# Reshaping a minibinder against a Bacillus anthracis deacetylase

The starting design is a 78-residue minibinder that lays two helices against its target, the probable N-acetyl-alpha-D-glucosaminyl L-malate deacetylase 2 of Bacillus anthracis.

Target sequence: MKNERHVLIVFPHPDDESYCVAGTILAYTQRNVPLTYVCLTLGEMGRAMGNPPFATRESLYAIREKELKRATNILGIKDLRMMGYRDKTLEFETPGELRRVIQKCVEELNPSLVISFYPGYAVHPDHDATGEAVAEALATIPENKRPTFYAVAFANNHEAEIGPPHVKNEVKEYVPKKLEALQAHASQFATKVTELKREYEDGVTETVEWLEREPFWIYPFKDKNK

Starting design: QKEKKMSRKERRERNLKNLKRRGYHLSYFAEELMEAQEAYAESDEDSREEDRFNLQDAQRDFERALARFLKALAEFLQ

Here is the predicted structure of the unmutated complex.
Amino acid sequence: MKNERHVLIVFPHPDDESYCVAGTILAYTQRNVPLTYVCLTLGEMGRAMGNPPFATRESLYAIREKELKRATNILGIKDLRMMGYRDKTLEFETPGELRRVIQKCVEELNPSLVISFYPGYAVHPDHDATGEAVAEALATIPENKRPTFYAVAFANNHEAEIGPPHVKNEVKEYVPKKLEALQAHASQFATKVTELKREYEDGVTETVEWLEREPFWIYPFKDKNK
Amino acid sequence: QKEKKMSRKERRERNLKNLKRRGYHLSYFAEELMEAQEAYAESDEDSREEDRFNLQDAQRDFERALARFLKALAEFLQ
């Protein structure tokens, strides 16, 4: 993995970081690379309440906040920013609002790498809105000063449209910590982690690939002078 | 310079891209609705009210996604 000055991660929901990029985060934080995670909502409109259930609709907000803090501690994230936007509503924010929030973070942190969702290829409207805001914020920076944007994509058949991943980070050494971070999101993943551990021990191909490698697309900005 | 005309091809491509995006969202909420329907069908006395609320919530999300898809479809077909 390339050395970075500062890594900025922007996702809409608690657990996105552990599901998508936990091994990559650990690779940076264990090398003492500065890393900031901006989480836009607390996922309070989610329908998973634990298995067996231990949350309610009214308590989920507070529970997921605690889970997120636990997960980010396991991942070595020292700069977690919880932005207080409402789950399921990010595409309805005032035009430019999310872009300006991200611009402010970029100006403050001067990141060399930004990680978020690939606009239009991340399935959920909150994912797409977040990725679009990141893309818009970074597009205002001249190409020679713009951080690299690693975008996560997983829409059906997305590689036919955006090609294969540009980067696959090898994160096998971090798999135990990835599983701990997922487990910290107990309301969302408790029983799923047990199954993932079993499949990993059994060498199930899809599970090994998912846990040991983290794919990214380098977002293709369009500059006017090209 | 500010009043740039969008070509017919550029407008069609933009509308198709938006239609595809709304299609992905619709598919996501259809799967969420199916899962909520299954949970309600399997509910017991202790879980039934929460599972019913979750089903209604998933139905509203799906209906919103469908309306947005249909709007994108209409714009694409013009």
């Amino acid at each position: 993995m390339k050395n970075e000055r500062h890594v900025l991660i922007v996702f809409p929901h608690p657990d996105d970081e552990s599901y998508c990029v936990a091994g990559t985060i650990l690779a940076y934080t264990q090398r003492n690379v500065p890393l900031t995670y901006v989480c836009l909502t607390l996922g309070e409109m989610g329908r998973a309440m634990g298995n067996p259930p231990f949350a309610t609709r009214e308590s989920l907000y507070a529970i997921r906040e605690k889970e997120l803090k636990r997960a980010t501690n396991i991942l070595g994230i020292k700069d977690l920013r919880m932005m207080g936007y409402r789950d399921k509503t990010l595409e309805f924010e005032t035009p430019g609002e999310l872009r300006r929030v991200i611009q402010k973070c970029v100006e403050e942190l001067n990141p060399s790498l930004v990680i978020s969702f690939y606009p239009g290829y991340a399935v959920h409207p909150d994912h797409d809105a977040t990725g679009e805001a990141v893309a818009e914020a970074l597009a205002t920076i001249p190409e020679n000063k713009r951080p690299t944007f690693y975008a996560v994509a997983f829409a059906n058949n997305h590689e036919a449209e955006i090609g294969p991943p540009h980067v696959k980070n090898e994160v096998k050494e971090y798999v135990p910590k990835k599983l701990e971070a997922l487990q910290a999101h107990a309301s969302q993943f408790a029983t799923k982690v047990t199954e993932l551990k079993r499949e990993y021990e059994d060498g199930v191909t899809e599970t090994v690939e998912w846990l040991e490698r983290e794919p990214f697309w380098i977002y293709p900005f369009k500059d006017k002078n090209k | 310079q500010k009043e740039k005309k969008m070509s017919r091809k550029e407008r069609r491509e933009r509308n198709l891209k938006n239609l595809k995006r709304r299609g992905y969202h619709l598919s996501y909420f259809a799967e969420e609705l199916m899962e909520a329907q299954e949970a309600y069908a399997e509910s017991d006395e202790d879980s039934r009210e929460e599972d019913r609320f979750n089903l209604q919530d998933a139905q509203r999300d799906f209906e919103r996604a469908l309306a947005r898809f249909l709007k994108a479809l209409a714009e694409f077909l013009q």

On helix 1, Tyr24, His25, Tyr28 and Phe29 cover the target's stretch from Tyr121 to Pro125. The binder's Glu32, with Asp57 and Asp61 from helix 2, forms salt bridges to the target's Arg47. All structures and binding changes here are computed predictions, not measurements. Each variant is built from and compared with the reference, the best design so far.

## p.Tyr24Gln/p.Asn54Ser/p.Asp57Glu

What is the predicted binding outcome of p.Tyr24Gln/p.Asn54Ser/p.Asp57Glu? An improvement, making this the reference.

Gln24 trades ring packing on the target's Tyr121 and Ala155 for a hydrogen bond to its Gly120 backbone. Lengthening the acid at position 57 shifts its pairing from the target's Arg47 and Lys88 to target Arg57, while Ser54 only grazes Arg47. No swap can be credited alone.

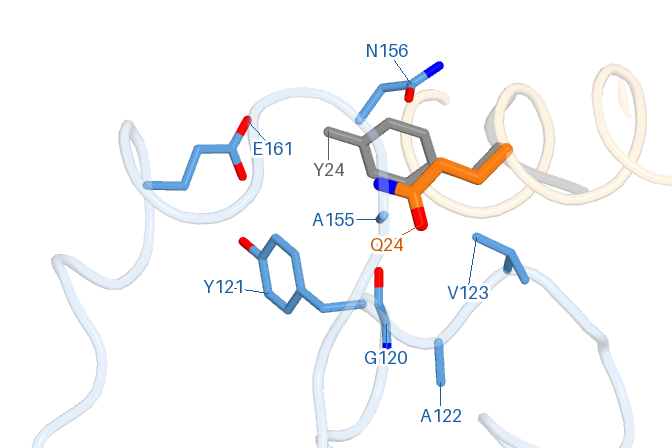
The p.Tyr24Gln swap, old side chain gray and new orange, with target residues including Gly120, Tyr121 and Ala155 in blue. Only one of the repeated predictions is pictured each time, with dashes for its possible hydrogen bonds; a bond that most other predictions lack is treated as absent in the text.

## p.Lys17Phe/p.Glu50Phe

How is p.Lys17Phe/p.Glu50Phe predicted to fare against the reference? It fares better, and both swaps are kept.

Lys17 has no steady partner, and Glu50 only brushes the target. Phe17 rests on the target's Gly120 and Tyr121, and Phe50 on its Met49 and Pro53. These largely nonpolar loop surfaces probably suit rings better than charges.

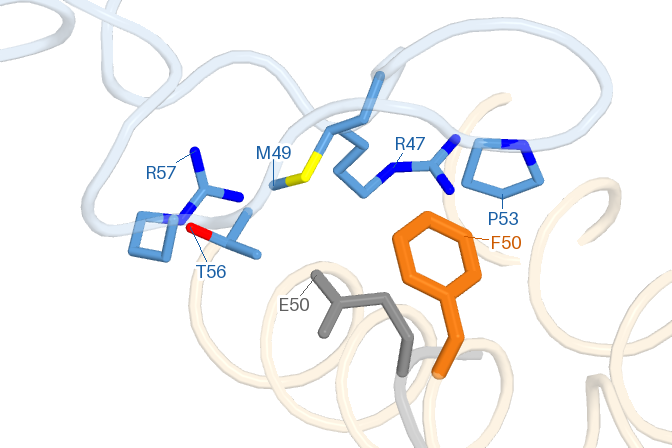
The p.Glu50Phe swap beside target Met49, Pro53 and Arg57.

## p.Lys20Asn/p.Gln24Arg

Is p.Lys20Asn/p.Gln24Arg a stronger predicted binder? No, it does about as well, so the reference stays.

Asn20 gives up the salt bridge to the target's Glu161, but Arg24 makes its own and keeps the contact Gln24 now has with target Ala155. Relocating the positive charge may be an even trade.

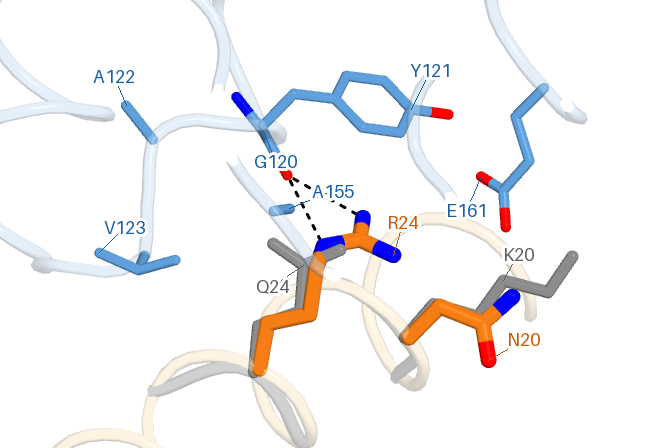
The p.Lys20Asn/p.Gln24Arg swaps with target Tyr121, Ala155 and Glu161.

## p.Arg21Met/p.Met34Ala/p.Ser54Asn

Is p.Arg21Met/p.Met34Ala/p.Ser54Asn modelled as stronger than the reference? No, equivalent, and it is set aside.

Met21 preserves arginine's packing against the target's Gly120 and Asp128 without the bridge to its Glu132, suggesting that bridge is dispensable. Asn54 still hydrogen bonds to target Arg47, through that residue's backbone. Position 34 has no lasting contact either way.

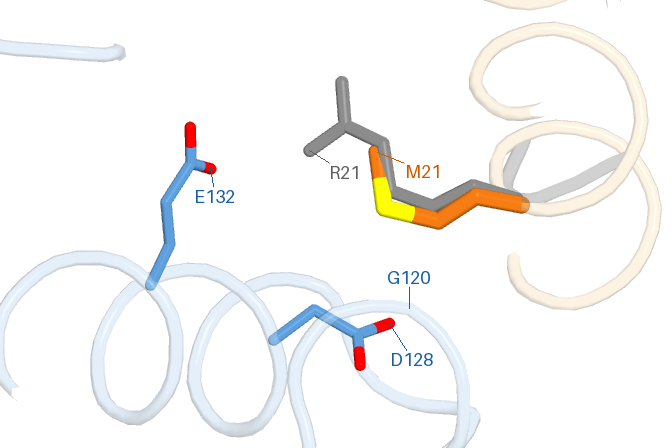
The p.Arg21Met swap near target Gly120, Asp128 and Glu132.

## p.Gln24Tyr/p.Phe50Glu/p.Arg68Asn

Does p.Gln24Tyr/p.Phe50Glu/p.Arg68Asn show enhanced predicted affinity? No, diminished, so the reference holds.

Glu50 abandons the target's Met49 and Pro53 and sits near its Glu58, where like charges may repel. Asn68 loses arginine's contact with target Phe92, and position 24 moves from target Ala155 to Val123. The lost nonpolar packing plausibly contributes.

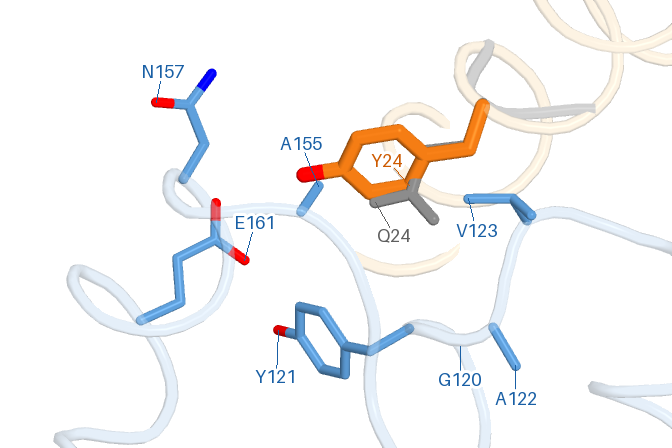
The p.Gln24Tyr swap among target Tyr121, Val123 and Ala155.

## p.Lys20Arg/p.Tyr28Gly

What does p.Lys20Arg/p.Tyr28Gly do to computed binding? It brings a large reduction and is dropped.

In the reference, Lys20 pairs with the target's Glu161 and Tyr28 lies against its His124. The variant cannot be placed reliably, so its contacts are unknown. Arginine conserves the charge, which makes glycine the likelier culprit: it removes a ring and tends to destabilize helices.

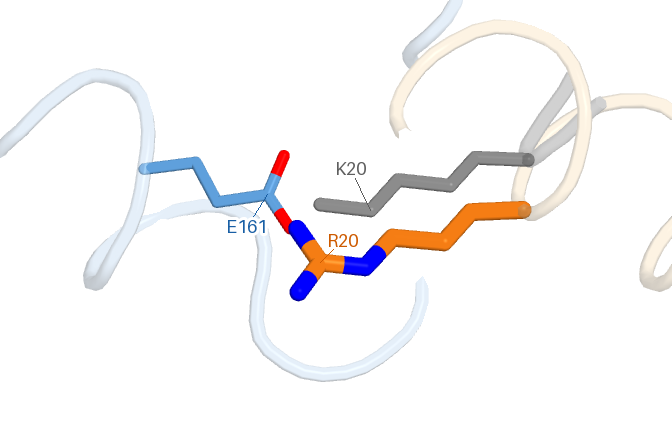
The p.Lys20Arg swap with target Glu161.

## p.Gln1Asp/p.Glu57Phe

How does p.Gln1Asp/p.Glu57Phe compare with the reference in prediction? It fares far worse, and neither swap is kept.

Phe57 touches the target's Arg57 but cannot replace glutamate's salt bridge, and the binder's Glu32 and Ala58 lose contacts with target Arg47. Position 1 has no steady partner in either form, so suspicion falls on losing the acid at 57.

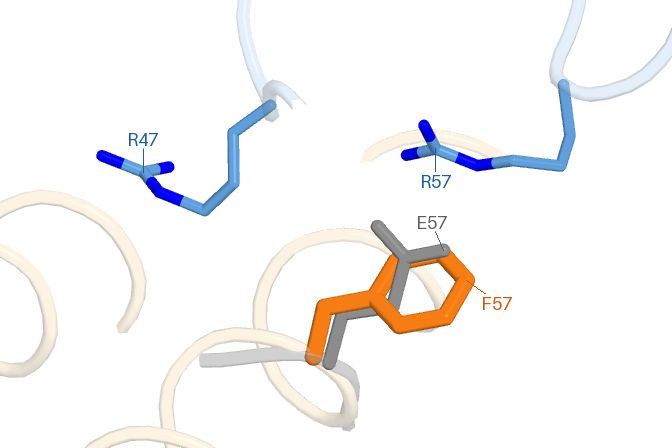
The p.Glu57Phe swap beside target Arg47 and Arg57.

## p.Ser54Asn/p.Arg68Met

Is p.Ser54Asn/p.Arg68Met expected to bind more strongly? No, about as well, leaving the reference unchanged.

Asn54 leans on the target's Arg47 where serine makes a hydrogen bond. Met68 leaves target Phe92, but the binder's Arg64 picks up that ring, perhaps compensating.

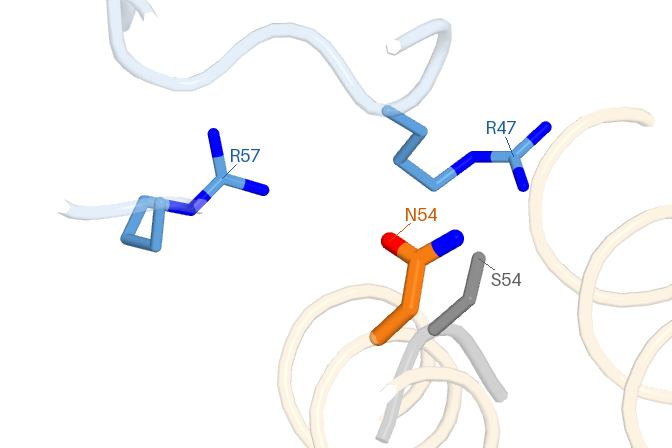
The p.Ser54Asn swap near target Arg47 and Arg57.

## p.Phe17Lys/p.Gln24Tyr

Is p.Phe17Lys/p.Gln24Tyr a stronger predicted binder than the reference? No, slightly weaker, so it is not adopted.

Lys17 loses the ring's hold on the target's Gly120 and Tyr121. Tyr24 reaches that same Tyr121 while keeping contact with target Ala155, which may soften the loss.

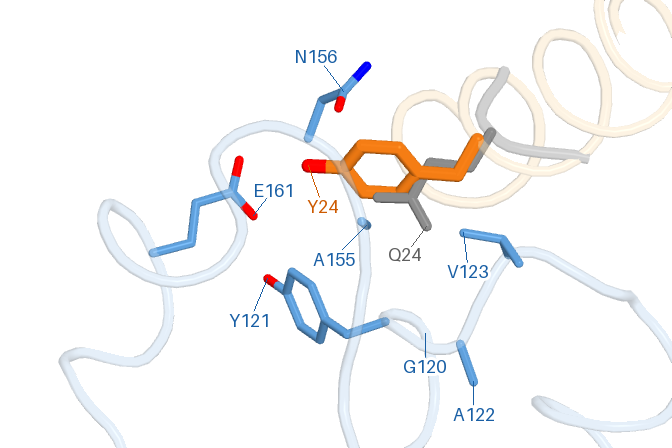
The p.Gln24Tyr swap with target Gly120, Tyr121 and Ala155.

## p.Ser27Asn/p.Asp44Gly/p.Glu75Ala

Does p.Ser27Asn/p.Asp44Gly/p.Glu75Ala enhance modelled affinity? Yes, slightly, and it becomes the reference.

None of the old residues engages the target steadily, and among the new ones only Asn27 skims it, at Asn156. The contacts do not explain this small gain.

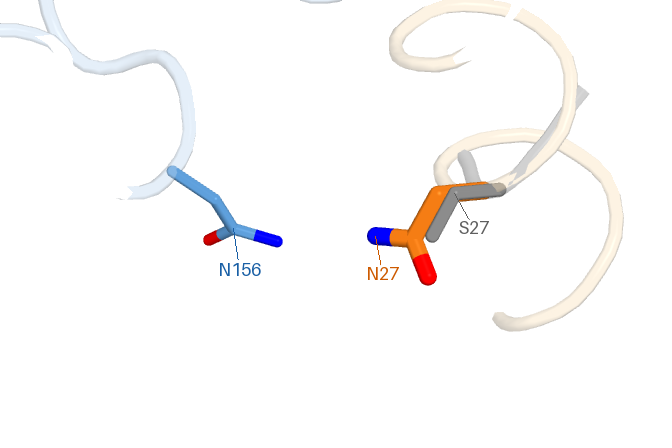
The p.Ser27Asn swap beside target Asn156.

## p.Glu32Lys/p.Ser54Trp/p.Asp61Gln

What is the computed binding outcome of p.Glu32Lys/p.Ser54Trp/p.Asp61Gln? A steep reduction, so the reference remains.

Reversing the charge at position 32 removes a salt bridge and a backbone hydrogen bond with the target's Arg47. Gln61 still touches target Lys88 but cannot pair with its charge, and bulky Trp54 lies against target Gly46 and Arg47. The binder's Glu57 also loses its bridge. Stripping charge partners from this basic patch probably outweighs the added packing.

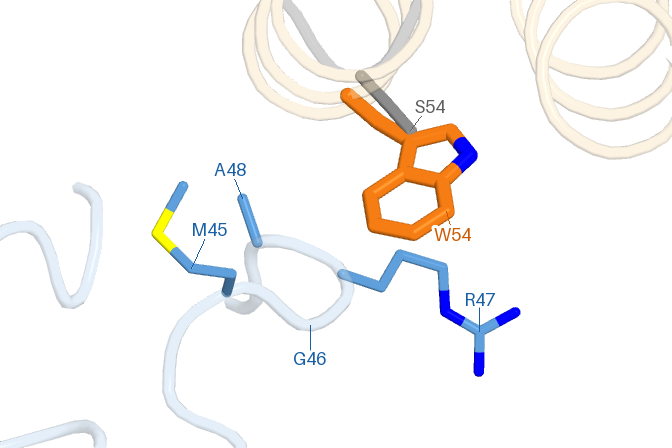
The p.Ser54Trp swap with target Gly46, Arg47 and Ala48.

## p.Phe50Asn/p.Ala58Asn

How is p.Phe50Asn/p.Ala58Asn expected to fare? Far worse than the reference, and it is discarded.

Small, polar Asn50 hardly reaches the target, whereas phenylalanine covers its Met49 and Pro53. Asn58 keeps only a trace of alanine's contact with target Arg47. Either loss could matter.

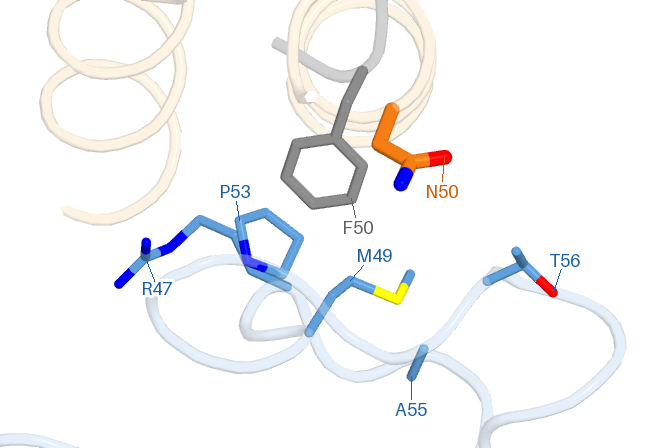
The p.Phe50Asn swap near target Met49, Pro53 and Thr56.

## p.Ala67Met/p.Arg68Phe

Is p.Ala67Met/p.Arg68Phe predicted to be a stronger binder? Yes, stronger, and both swaps carry forward.

Like arginine before it, Phe68 meets the target's Phe92, while position 67 stays without a regular partner. An aromatic ring probably matches that nonpolar surface better than a flexible charged chain, though an indirect effect of Met67 remains possible.

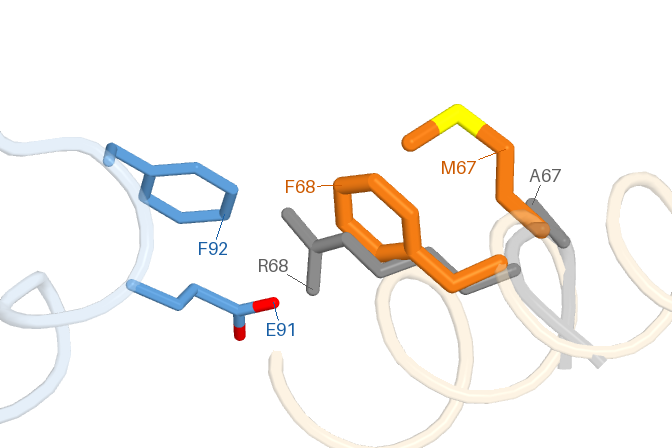
The p.Ala67Met/p.Arg68Phe swaps with target Glu91 and Phe92.

## p.Phe29Leu/p.Phe50Gln

Is p.Phe29Leu/p.Phe50Gln computed to bind more strongly than the reference? No, much more weakly, and it is left behind.

Leu29 loses the target's Pro125, and the binder's nearby His25 loses contacts with target His124 and Asp128. Gln50 still touches target Met49 and Pro53, but with a polar amide. Both a loosened helix 1 and a poorer match at position 50 may contribute.

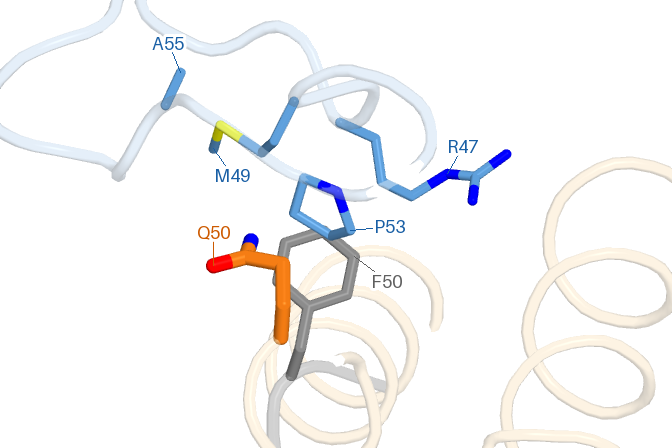
The p.Phe50Gln swap beside target Met49 and Pro53.

## p.Arg21Tyr/p.Phe50Met/p.Phe68Lys

Does p.Arg21Tyr/p.Phe50Met/p.Phe68Lys show enhanced expected affinity? No, greatly diminished, so the reference stands.

The swaps replace the arginine lying on the target's Gly120 and Asp128 and the rings covering its Met49, Pro53 and Phe92. Disturbing these separate sites together may be too much, but no dependable bound arrangement emerges to show the cause.

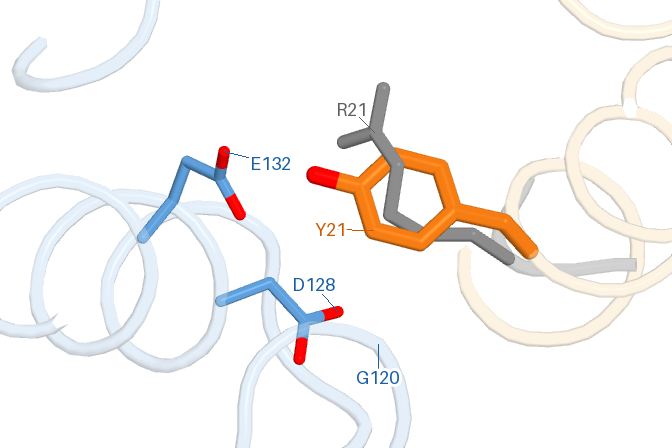
The p.Arg21Tyr swap with target Gly120, Asp128 and Glu132.

## p.Phe17Pro/p.Arg21Asn/p.Glu57Ser

What binding outcome is predicted for p.Phe17Pro/p.Arg21Asn/p.Glu57Ser? A reduction, and the swaps are not retained.

Pro17 loses the target's Gly120 and Tyr121 and may distort helix 1. Shorter Asn21 gives up most of arginine's packing as well as its salt bridge. Ser57 touches target Arg47 instead of pairing with target Arg57. These effects cannot be separated.

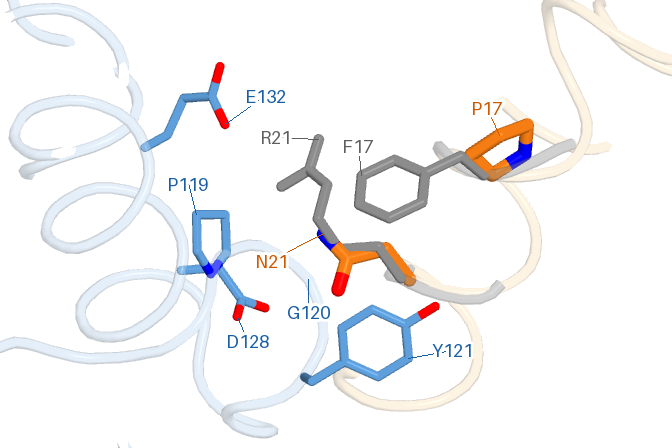
The p.Phe17Pro/p.Arg21Asn swaps near target Gly120, Tyr121 and Asp128.

## What the target wants from a binder

The best design overall is predicted to bind far better than the start. It combines p.Tyr24Gln/p.Asn54Ser/p.Asp57Glu, p.Lys17Phe/p.Glu50Phe, p.Ser27Asn/p.Asp44Gly/p.Glu75Ala and p.Ala67Met/p.Arg68Phe.

Final design: QKEKKMSRKERRERNLFNLKRRGQHLNYFAEELMEAQEAYAESGEDSREFDRFSLQEAQRDFERALMFFLKALAAFLQ

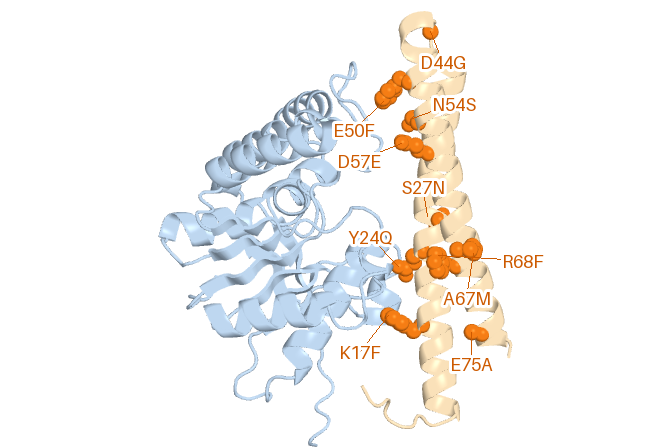
The whole final complex, target pale blue and binder pale orange, with side chains that differ from the start as orange spheres.

The predictions favor aromatic rings on separate nonpolar patches: binder Phe17 on target Gly120 and Tyr121, Phe50 on target Met49 and Pro53, and Phe68 on target Phe92. They also favor keeping the binder's His25, Tyr28 and Phe29 against the target's Val123 to Pro125 stretch.

Acids are preferred opposite the basic patch, with binder Glu32, Glu57 and Asp61 meeting target Arg47, Arg57 and Lys88, respectively. Other binder positions appear more forgiving: 21 accepts arginine or methionine, 54 accepts serine or asparagine, and the positive partner for target Glu161 can sit at 20 or 24.

Because the swaps come in groups, these individual preferences are inferences. On that footing, the predictions argue against replacing the interface rings, especially Phe50, neutralizing or reversing the paired acids, and putting glycine or proline into the contact face of helix 1.